# Refining an antibody Fv against a carboxymuconolactone decarboxylase-like protein

The starting design is an antibody Fv sitting on a largely helical face of a carboxymuconolactone decarboxylase-like domain-containing protein from Burkholderiales.

Target sequence: MTQKPDDFTEIGDKTRRTIIGDEYVDPMLASLSPFDREWQKYLNNELWGRTWARGVLSHQQLSLINLGMLAGLGRMEEFELHFRIALKRTKVPLAQLREVLMHLSFYCGVPVGRDCFAIARRILKEENIDLTELEGTP

Starting design: VH: QVQLVQSGAEVKKPGASVKVSCKASGYIFPMYEMHWVRQAPGQGLEWMGYIMVDSGTTEYNQKFKDRVTMTRDTSTSTVYMELSSLRSEDTAVYYCARPELVGDGFEYWGQGTLVTVSS VL: DVVMTQSPLSLPVTLGQPASISCRSSQSLLRSNGNTYLHWFQQRPGQSPRRLIYKVSNRASGVPDRFSGSGSGTDFTLKISRVEAEDVGVYYCSQESVRTVTFGGGTKVEIK

Predicted complex (target, then binder):
Amino acid sequence: MTQKPDDFTEIGDKTRRTIIGDEYVDPMLASLSPFDREWQKYLNNELWGRTWARGVLSHQQLSLINLGMLAGLGRMEEFELHFRIALKRTKVPLAQLREVLMHLSFYCGVPVGRDCFAIARRILKEENIDLTELEGTP
Amino acid sequence: QVQLVQSGAEVKKPGASVKVSCKASGYIFPMYEMHWVRQAPGQGLEWMGYIMVDSGTTEYNQKFKDRVTMTRDTSTSTVYMELSSLRSEDTAVYYCARPELVGDGFEYWGQGTLVTVSS
Amino acid sequence: DVVMTQSPLSLPVTLGQPASISCRSSQSLLRSNGNTYLHWFQQRPGQSPRRLIYKVSNRASGVPDRFSGSGSGTDFTLKISRVEAEDVGVYYCSQESVRTVTFGGGTKVEIK
Repeated sequence: MTQKPDDFTEIGDKTRRTIIGDEYVDPMLASLSPFDREWQKYLNNELWGRTWARGVLSHQQLSLINLGMLAGLGRMEEFELHFRIALKRTKVPLAQLREVLMHLSFYCGVPVGRDCFAIARRILKEENIDLTELEGTP
Repeated sequence: QVQLVQSGAEVKKPGASVKVSCKASGYIFPMYEMHWVRQAPGQGLEWMGYIMVDSGTTEYNQKFKDRVTMTRDTSTSTVYMELSSLRSEDTAVYYCARPELVGDGFEYWGQGTLVTVSS
Repeated sequence: DVVMTQSPLSLPVTLGQPASISCRSSQSLLRSNGNTYLHWFQQRPGQSPRRLIYKVSNRASGVPDRFSGSGSGTDFTLKISRVEAEDVGVYYCSQESVRTVTFGGGTKVEIK
């Protein structure tokens, strides 16, 4: 795949679809209006093509950072989206997903942690995740 | 253009280990996970696990968890599967396989590597 | 653990005639996002598996339109509208959960 300098259109689209999935990207793109079309092009290039694709941090590390930041900002709808991403697409180890929620409980406050654990528990049940591997971990 | 080329056939004795390689080309190697699937003679397909290439983290089928190790070398675009404490039941063809997108099944398969375990 | 059961185990067919292969899962494969991660693979004699159908009914690239998939919930079907000689082989269904993959036991298609 060859890309012009400073043109991140192709890698941005591929990265976005890899991270959040076609089932979210396709409807979003189909609903664009002239008002937000250019903003989405900017996000595709800068967020997905330039930031997520840098390679210094793995996609798993970026997922963990997002979970912490979104919980701290109280952005629970976006926290839920990124927990699903971390579970299903970047495939963060289950022990690490638990660990980041434990950690943020004490930097964001126990009520925030409680909300994050409730969201996580619901998603894990919805997706029928086998939690047996956690029985032997710290 | 996407190619997965595996190492050659191996013959091993019970109790030994085998390390099968899968060299990838034609795509951005760290962007995709790699799975391993095996097939004993006359048997069906059996999923062994995957490695996330960019982070090196793995998930293994519980059947193999204590004996399998998957690794990668990004400088050579190669994924490895090592199976230890071999038994005659481990005689199989071992495939690497890669999805195009998670959830769409395995679009690309290696040619397979026959591992024979015999006394 | 999701168990995938295929039938029949062996399917002798006549060239030019239709063929049908069944796959049943031990639990619903419908996920909360509305997708069903049920796939079909073909393995010709001496070859690696090849993806035929993904997510129930989507044909993979290069797969002839005589192959079609259908089903929902726990019951799924692969159909070949007119069997050709190159269709000989073993067909596998698979399910993809979030972190694991399970294959059915396979259906061997043979020409009579």

All structures and binding effects here are computed predictions, not measurements. Numbering is sequential along each chain, and binder residues are labelled heavy or light.

The heavy chain spans target Lys14, Gln60 and Lys91, while the light chain lies against target Leu87, Lys88 and Glu127. Each candidate is made from the current lead, the best design so far.

## Candidate 1

Light Asn33 to Tyr is paired with light Gly34 to Arg. The asparagine only grazes target Glu23 and Lys88, and the glycine has no lasting contact. With these mutations, the starting design is predicted to be outperformed, so both are kept.

The tyrosine rests against target Arg84 and hydrogen-bonds to Glu127, with which the arginine forms a salt bridge. Longer side chains probably reach the target better, though neither mutation can be credited alone.

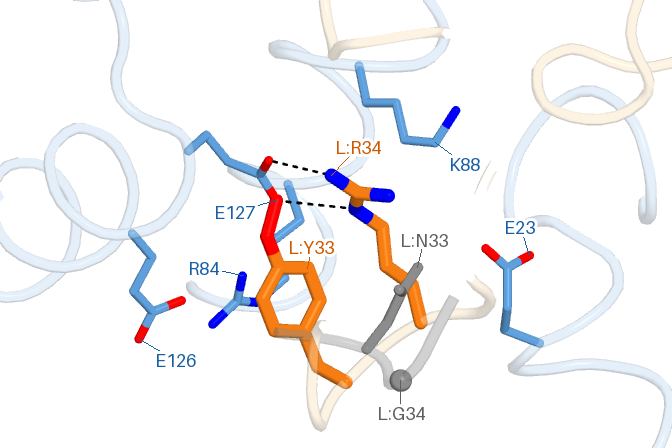
Light Asn33 to Tyr and Gly34 to Arg (old gray, new orange) near target Glu23, Arg84 and Glu127 (blue). Here and below, any dashes link polar atoms that lie close in one sampled model; the discussion ignores those that don't recur across predictions.

## Candidate 2

Heavy Glu100 to Arg reverses a charge that, in the current lead, only brushes target Lys14. The binder shows a predicted gain in affinity and becomes the lead.

The arginine forms a salt bridge with target Asp22, which suggests that this acid is the more useful partner here.

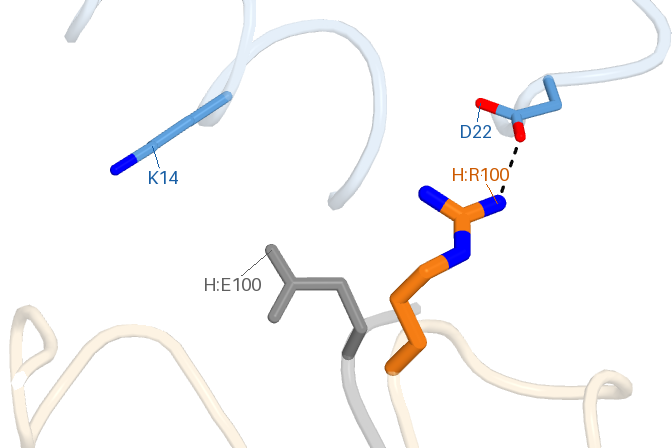
Heavy Glu100 to Arg, with target Lys14 and Asp22.

## Candidate 3

Heavy Met52 to Gln replaces a side chain lying against target Thr90 and Lys91. All told, this candidate is predicted to bind far more weakly, and it is dropped.

The glutamine makes only glancing contacts. Its polar amide probably suits the carbon portions of those residues less well than methionine does.

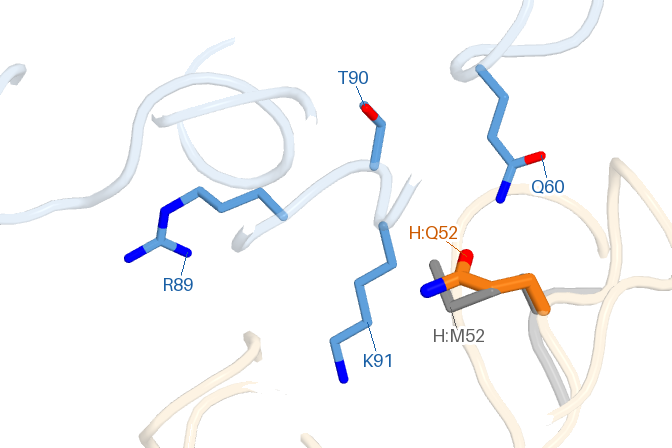
Heavy Met52 to Gln, with target Gln60, Arg89, Thr90 and Lys91.

## Candidate 4

Light Arg99 to Asp changes a residue that hydrogen-bonds to the backbone of target Leu87 and Val92 and leans on Lys91. Predicted affinity moves sharply downward, and the lead stands.

No reliable bound structure emerges. Aspartate is short and cannot donate hydrogen bonds to backbone carbonyls, a plausible cause.

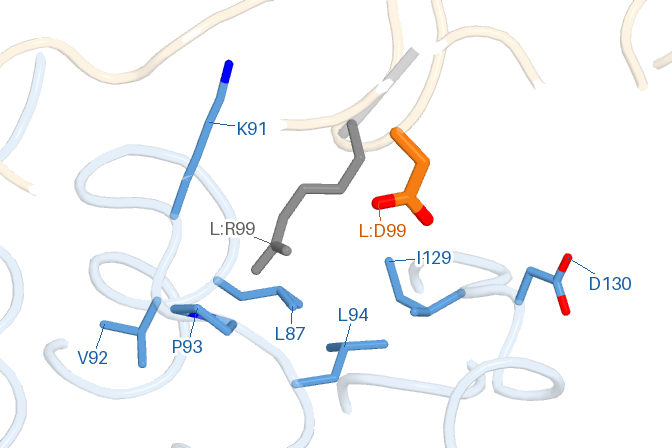
Light Arg99 to Asp, overlaid on the earlier pose, with target Leu87, Lys91 and Val92.

## Candidate 5

Heavy Leu101 to Asp alters a residue nestled against target Arg17, Thr18 and Asp22. The prediction is a looser binder than the current lead, which stays.

The aspartate pairs with target Arg89 but sits close to Asp22, and heavy Arg100 loses its salt bridge. Repulsion and lost packing likely outweigh the new pairing.

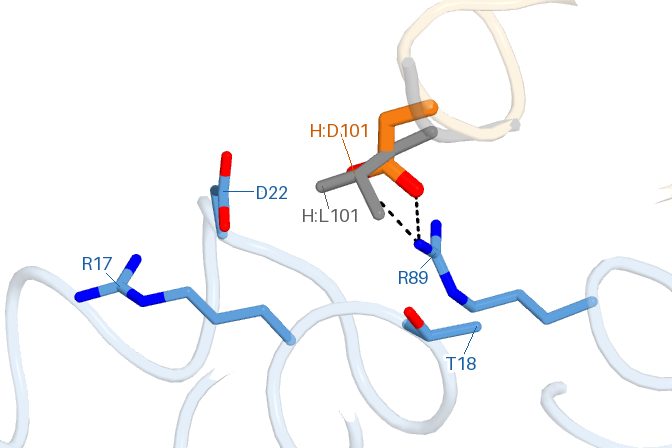
Heavy Leu101 to Asp, with target Arg17, Thr18, Asp22 and Arg89.

## Candidate 6

Heavy Asp54 to Gly accompanies light Arg34 to Ser. The aspartate touches target Ser58 and hydrogen-bonds to the His59 backbone; the arginine has no persistent contact in this lead. The current lead is predicted to remain much the better binder.

The candidate cannot be placed with confidence. Losing the backbone hydrogen bond may matter, but the two effects cannot be separated.

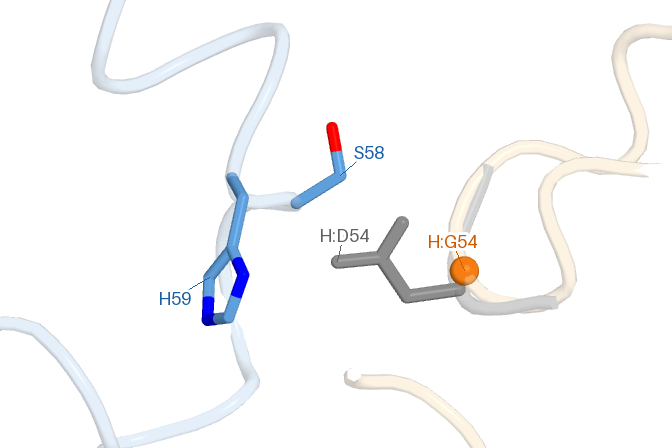
Heavy Asp54 to Gly, overlaid on the earlier pose, with target Ser58 and His59.

## Candidate 7

Heavy Tyr50 to Asp comes with light Val98 to Phe. The tyrosine flanks target Lys91, and the valine fits among target Leu87, Lys88, Glu127 and Ile129. The binder shows a large loss in predicted affinity, so neither is kept.

The aspartate trades packing for a salt bridge to Lys91, while the phenylalanine retains only Leu87 and Ile129. Poorer fit at either site could be responsible.

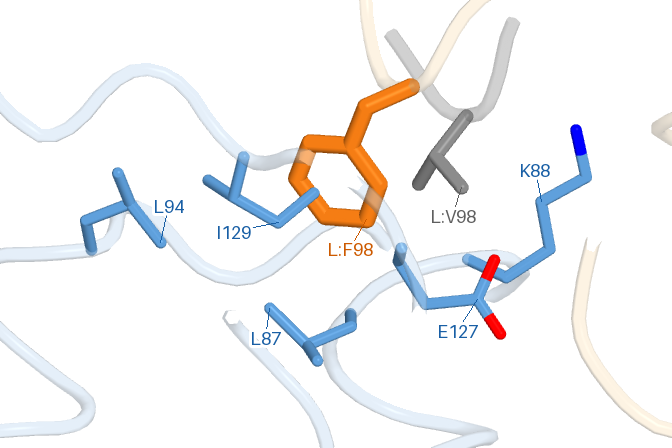
Light Val98 to Phe, with target Leu87, Lys88, Glu127 and Ile129.

## Candidate 8

Heavy Glu33 to Phe joins heavy Ser55 to Thr. The glutamate forms a salt bridge with target Lys91, and the serine hydrogen-bonds to target Gln60. Overall, this candidate is predicted to bind much more weakly and is set aside.

Its placement is uncertain. Removing the salt bridge is the more drastic change, although this pair does not isolate it.

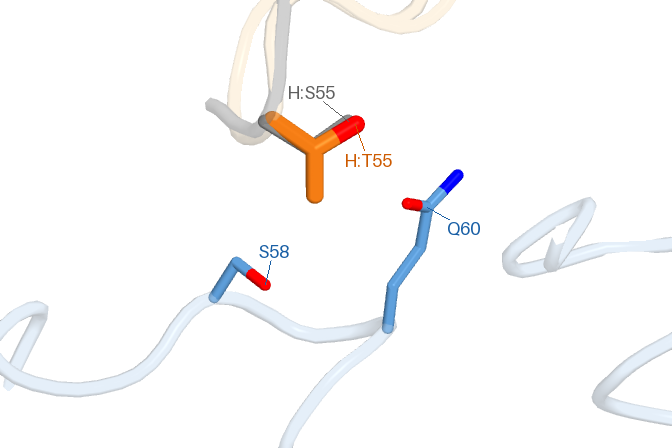
Heavy Ser55 to Thr, overlaid on the earlier pose, with target Ser58 and Gln60.

## Candidate 9

Heavy Glu33 to Gln makes the partner of target Lys91 neutral while preserving its size. Computed affinity falls steeply, leaving the lead unchanged.

No dependable pose is found. Because the shapes are so similar, the negative charge appears important.

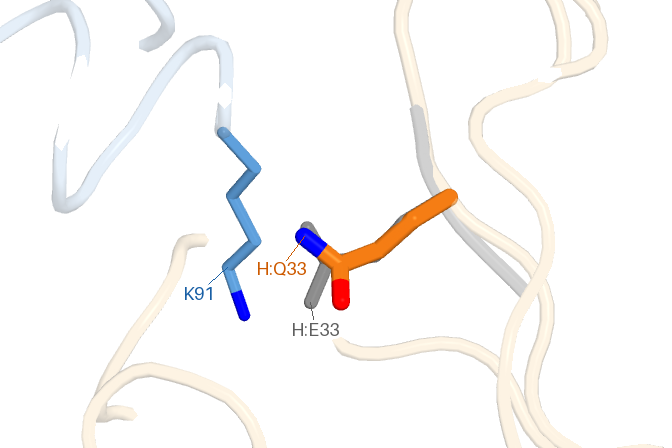
Heavy Glu33 to Gln, with target Lys91.

## Candidate 10

Light Arg99 to Asn puts an amide where arginine meets the backbone of target Leu87 and Val92. Binding is expected to be far looser, and the arginine stays.

The bound arrangement is again unresolved. Asparagine can donate hydrogen bonds, so arginine's reach, charge or both probably matter too.

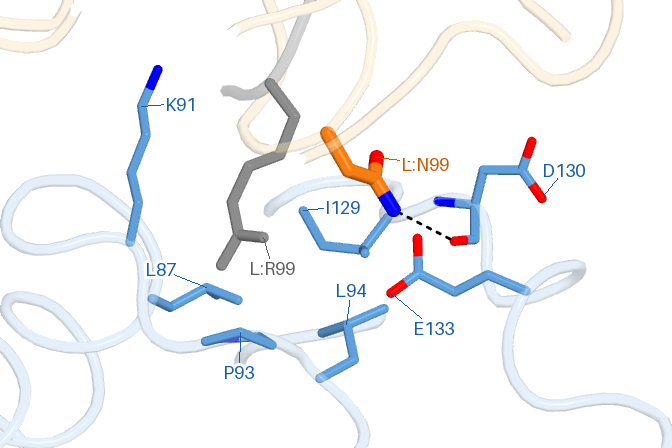
Light Arg99 to Asn, with target Leu87, Lys91 and Pro93.

## Candidate 11

Heavy Glu33 to Asp keeps the charge facing target Lys91 on a side chain one carbon shorter. The current lead remains by far the better predicted binder.

There is no trustworthy pose to inspect, but the result suggests that length matters alongside charge.

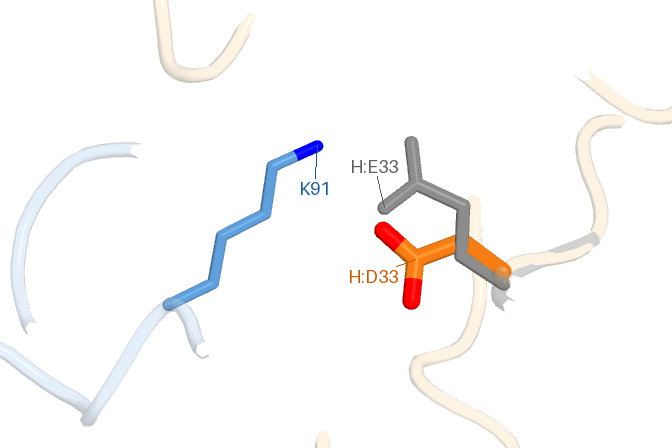
Heavy Glu33 to Asp, overlaid on the earlier pose, with target Lys91.

## Candidate 12

Light Tyr37 to Glu replaces a residue that lies against target Lys88 and hydrogen-bonds to it. After this mutation, the binder gains predicted affinity and takes the lead.

The glutamate forms a salt bridge with Lys88, and light Lys55 gains another with target Glu23. These pairings apparently outweigh the new proximity of light Arg34 to the similarly charged Lys88.

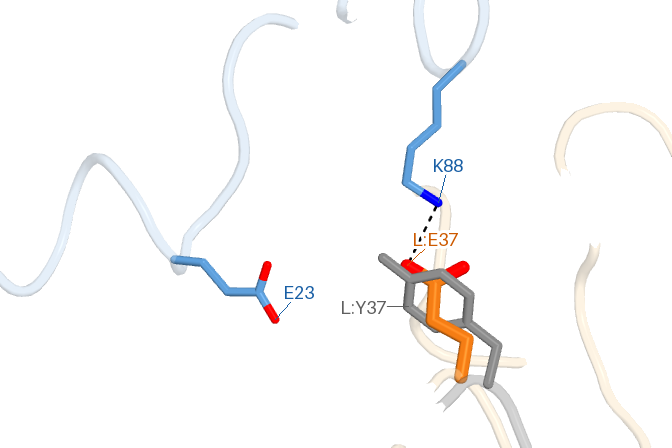
Light Tyr37 to Glu, with target Glu23 and Lys88.

## Candidate 13

Heavy Tyr50 to Glu is combined with light Tyr33 to Leu. The first tyrosine borders target Lys91; the second contacts target Arg84 and hydrogen-bonds to Glu127. On balance, the candidate is predicted to bind more weakly, so both tyrosines stay.

The glutamate both packs and pairs with Lys91, but the leucine finds no steady partner, and light Arg31 loses its salt bridge to Glu127. These light-chain losses may explain the result, though neither mutation is tested alone.

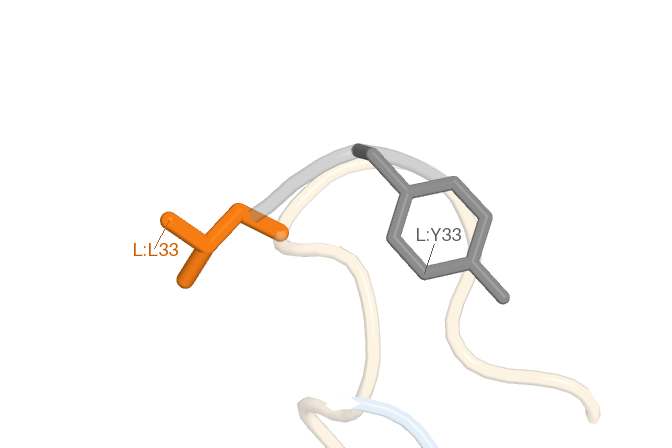
Light Tyr33 to Leu, with the earlier binder overlaid on the new pose.

## Candidate 14

Heavy Glu33 to Asp again shortens the partner of target Lys91, now in the lead carrying light Glu37. Modelled affinity moves downward, and the mutation is dropped.

This time the salt bridge survives, so the contacts do not explain the loss. The shorter acid may pair with less favorable geometry.

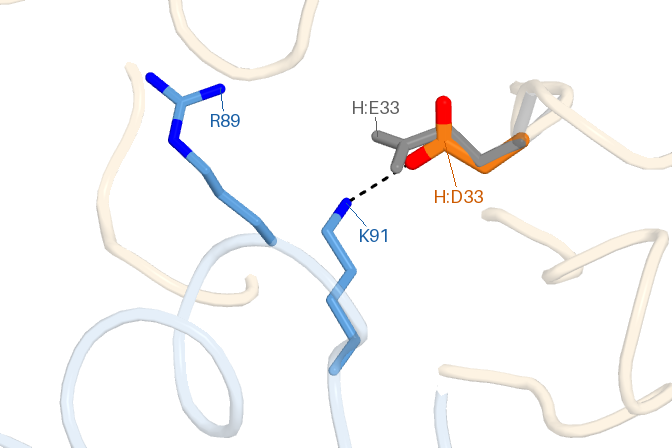
Heavy Glu33 to Asp, with target Arg89 and Lys91.

## Candidate 15

Heavy Glu33 to Asp and light Arg31 to Ser change the salt-bridge partners of target Lys91 and Glu127, respectively. The prediction is a far looser binder than the current lead, which is retained.

The aspartate still pairs with Lys91, but the serine scarcely reaches Glu127. The loss exceeds that of candidate 14, suggesting that light Arg31 contributes in its own right.

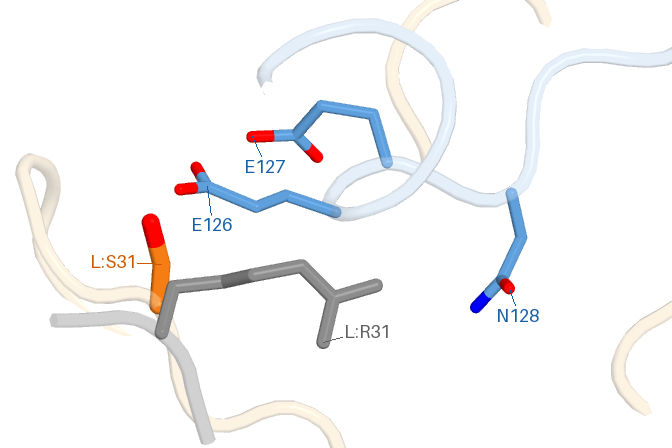
Light Arg31 to Ser, with target Glu126, Glu127 and Asn128.

## The final design and what the target wants

Candidate 12 is the best overall and is predicted to bind far better than the start. It carries light Asn33 to Tyr, light Gly34 to Arg, light Tyr37 to Glu and heavy Glu100 to Arg.

Final design: VH: QVQLVQSGAEVKKPGASVKVSCKASGYIFPMYEMHWVRQAPGQGLEWMGYIMVDSGTTEYNQKFKDRVTMTRDTSTSTVYMELSSLRSEDTAVYYCARPRLVGDGFEYWGQGTLVTVSS VL: DVVMTQSPLSLPVTLGQPASISCRSSQSLLRSYRNTELHWFQQRPGQSPRRLIYKVSNRASGVPDRFSGSGSGTDFTLKISRVEAEDVGVYYCSQESVRTVTFGGGTKVEIK

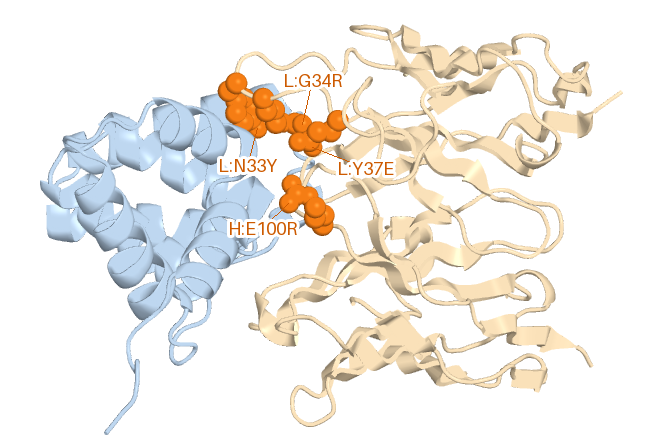
The final complex, with the target pale blue, the binder pale orange and the mutated side chains as orange spheres.

The predictions favor surrounding target Lys91 with a full-length acid at heavy Glu33, nonpolar packing from heavy Met52 and, less certainly, the ring of heavy Tyr50. Nearby, they favor the long, positive light Arg99 against the target backbone.

Elsewhere they favor complementary charges: heavy Arg100 for target Asp22, light Glu37 for target Lys88 and light Arg31 for target Glu127. Light Tyr33, light Arg34, light Val98 and heavy Asp54 also look suitable, on evidence from paired mutations only.

They disfavor shortening or neutralizing heavy Glu33, shrinking light Arg99, and putting polar groups in place of heavy Met52 or heavy Leu101. A new salt bridge does not assure better predicted binding when it costs existing contacts.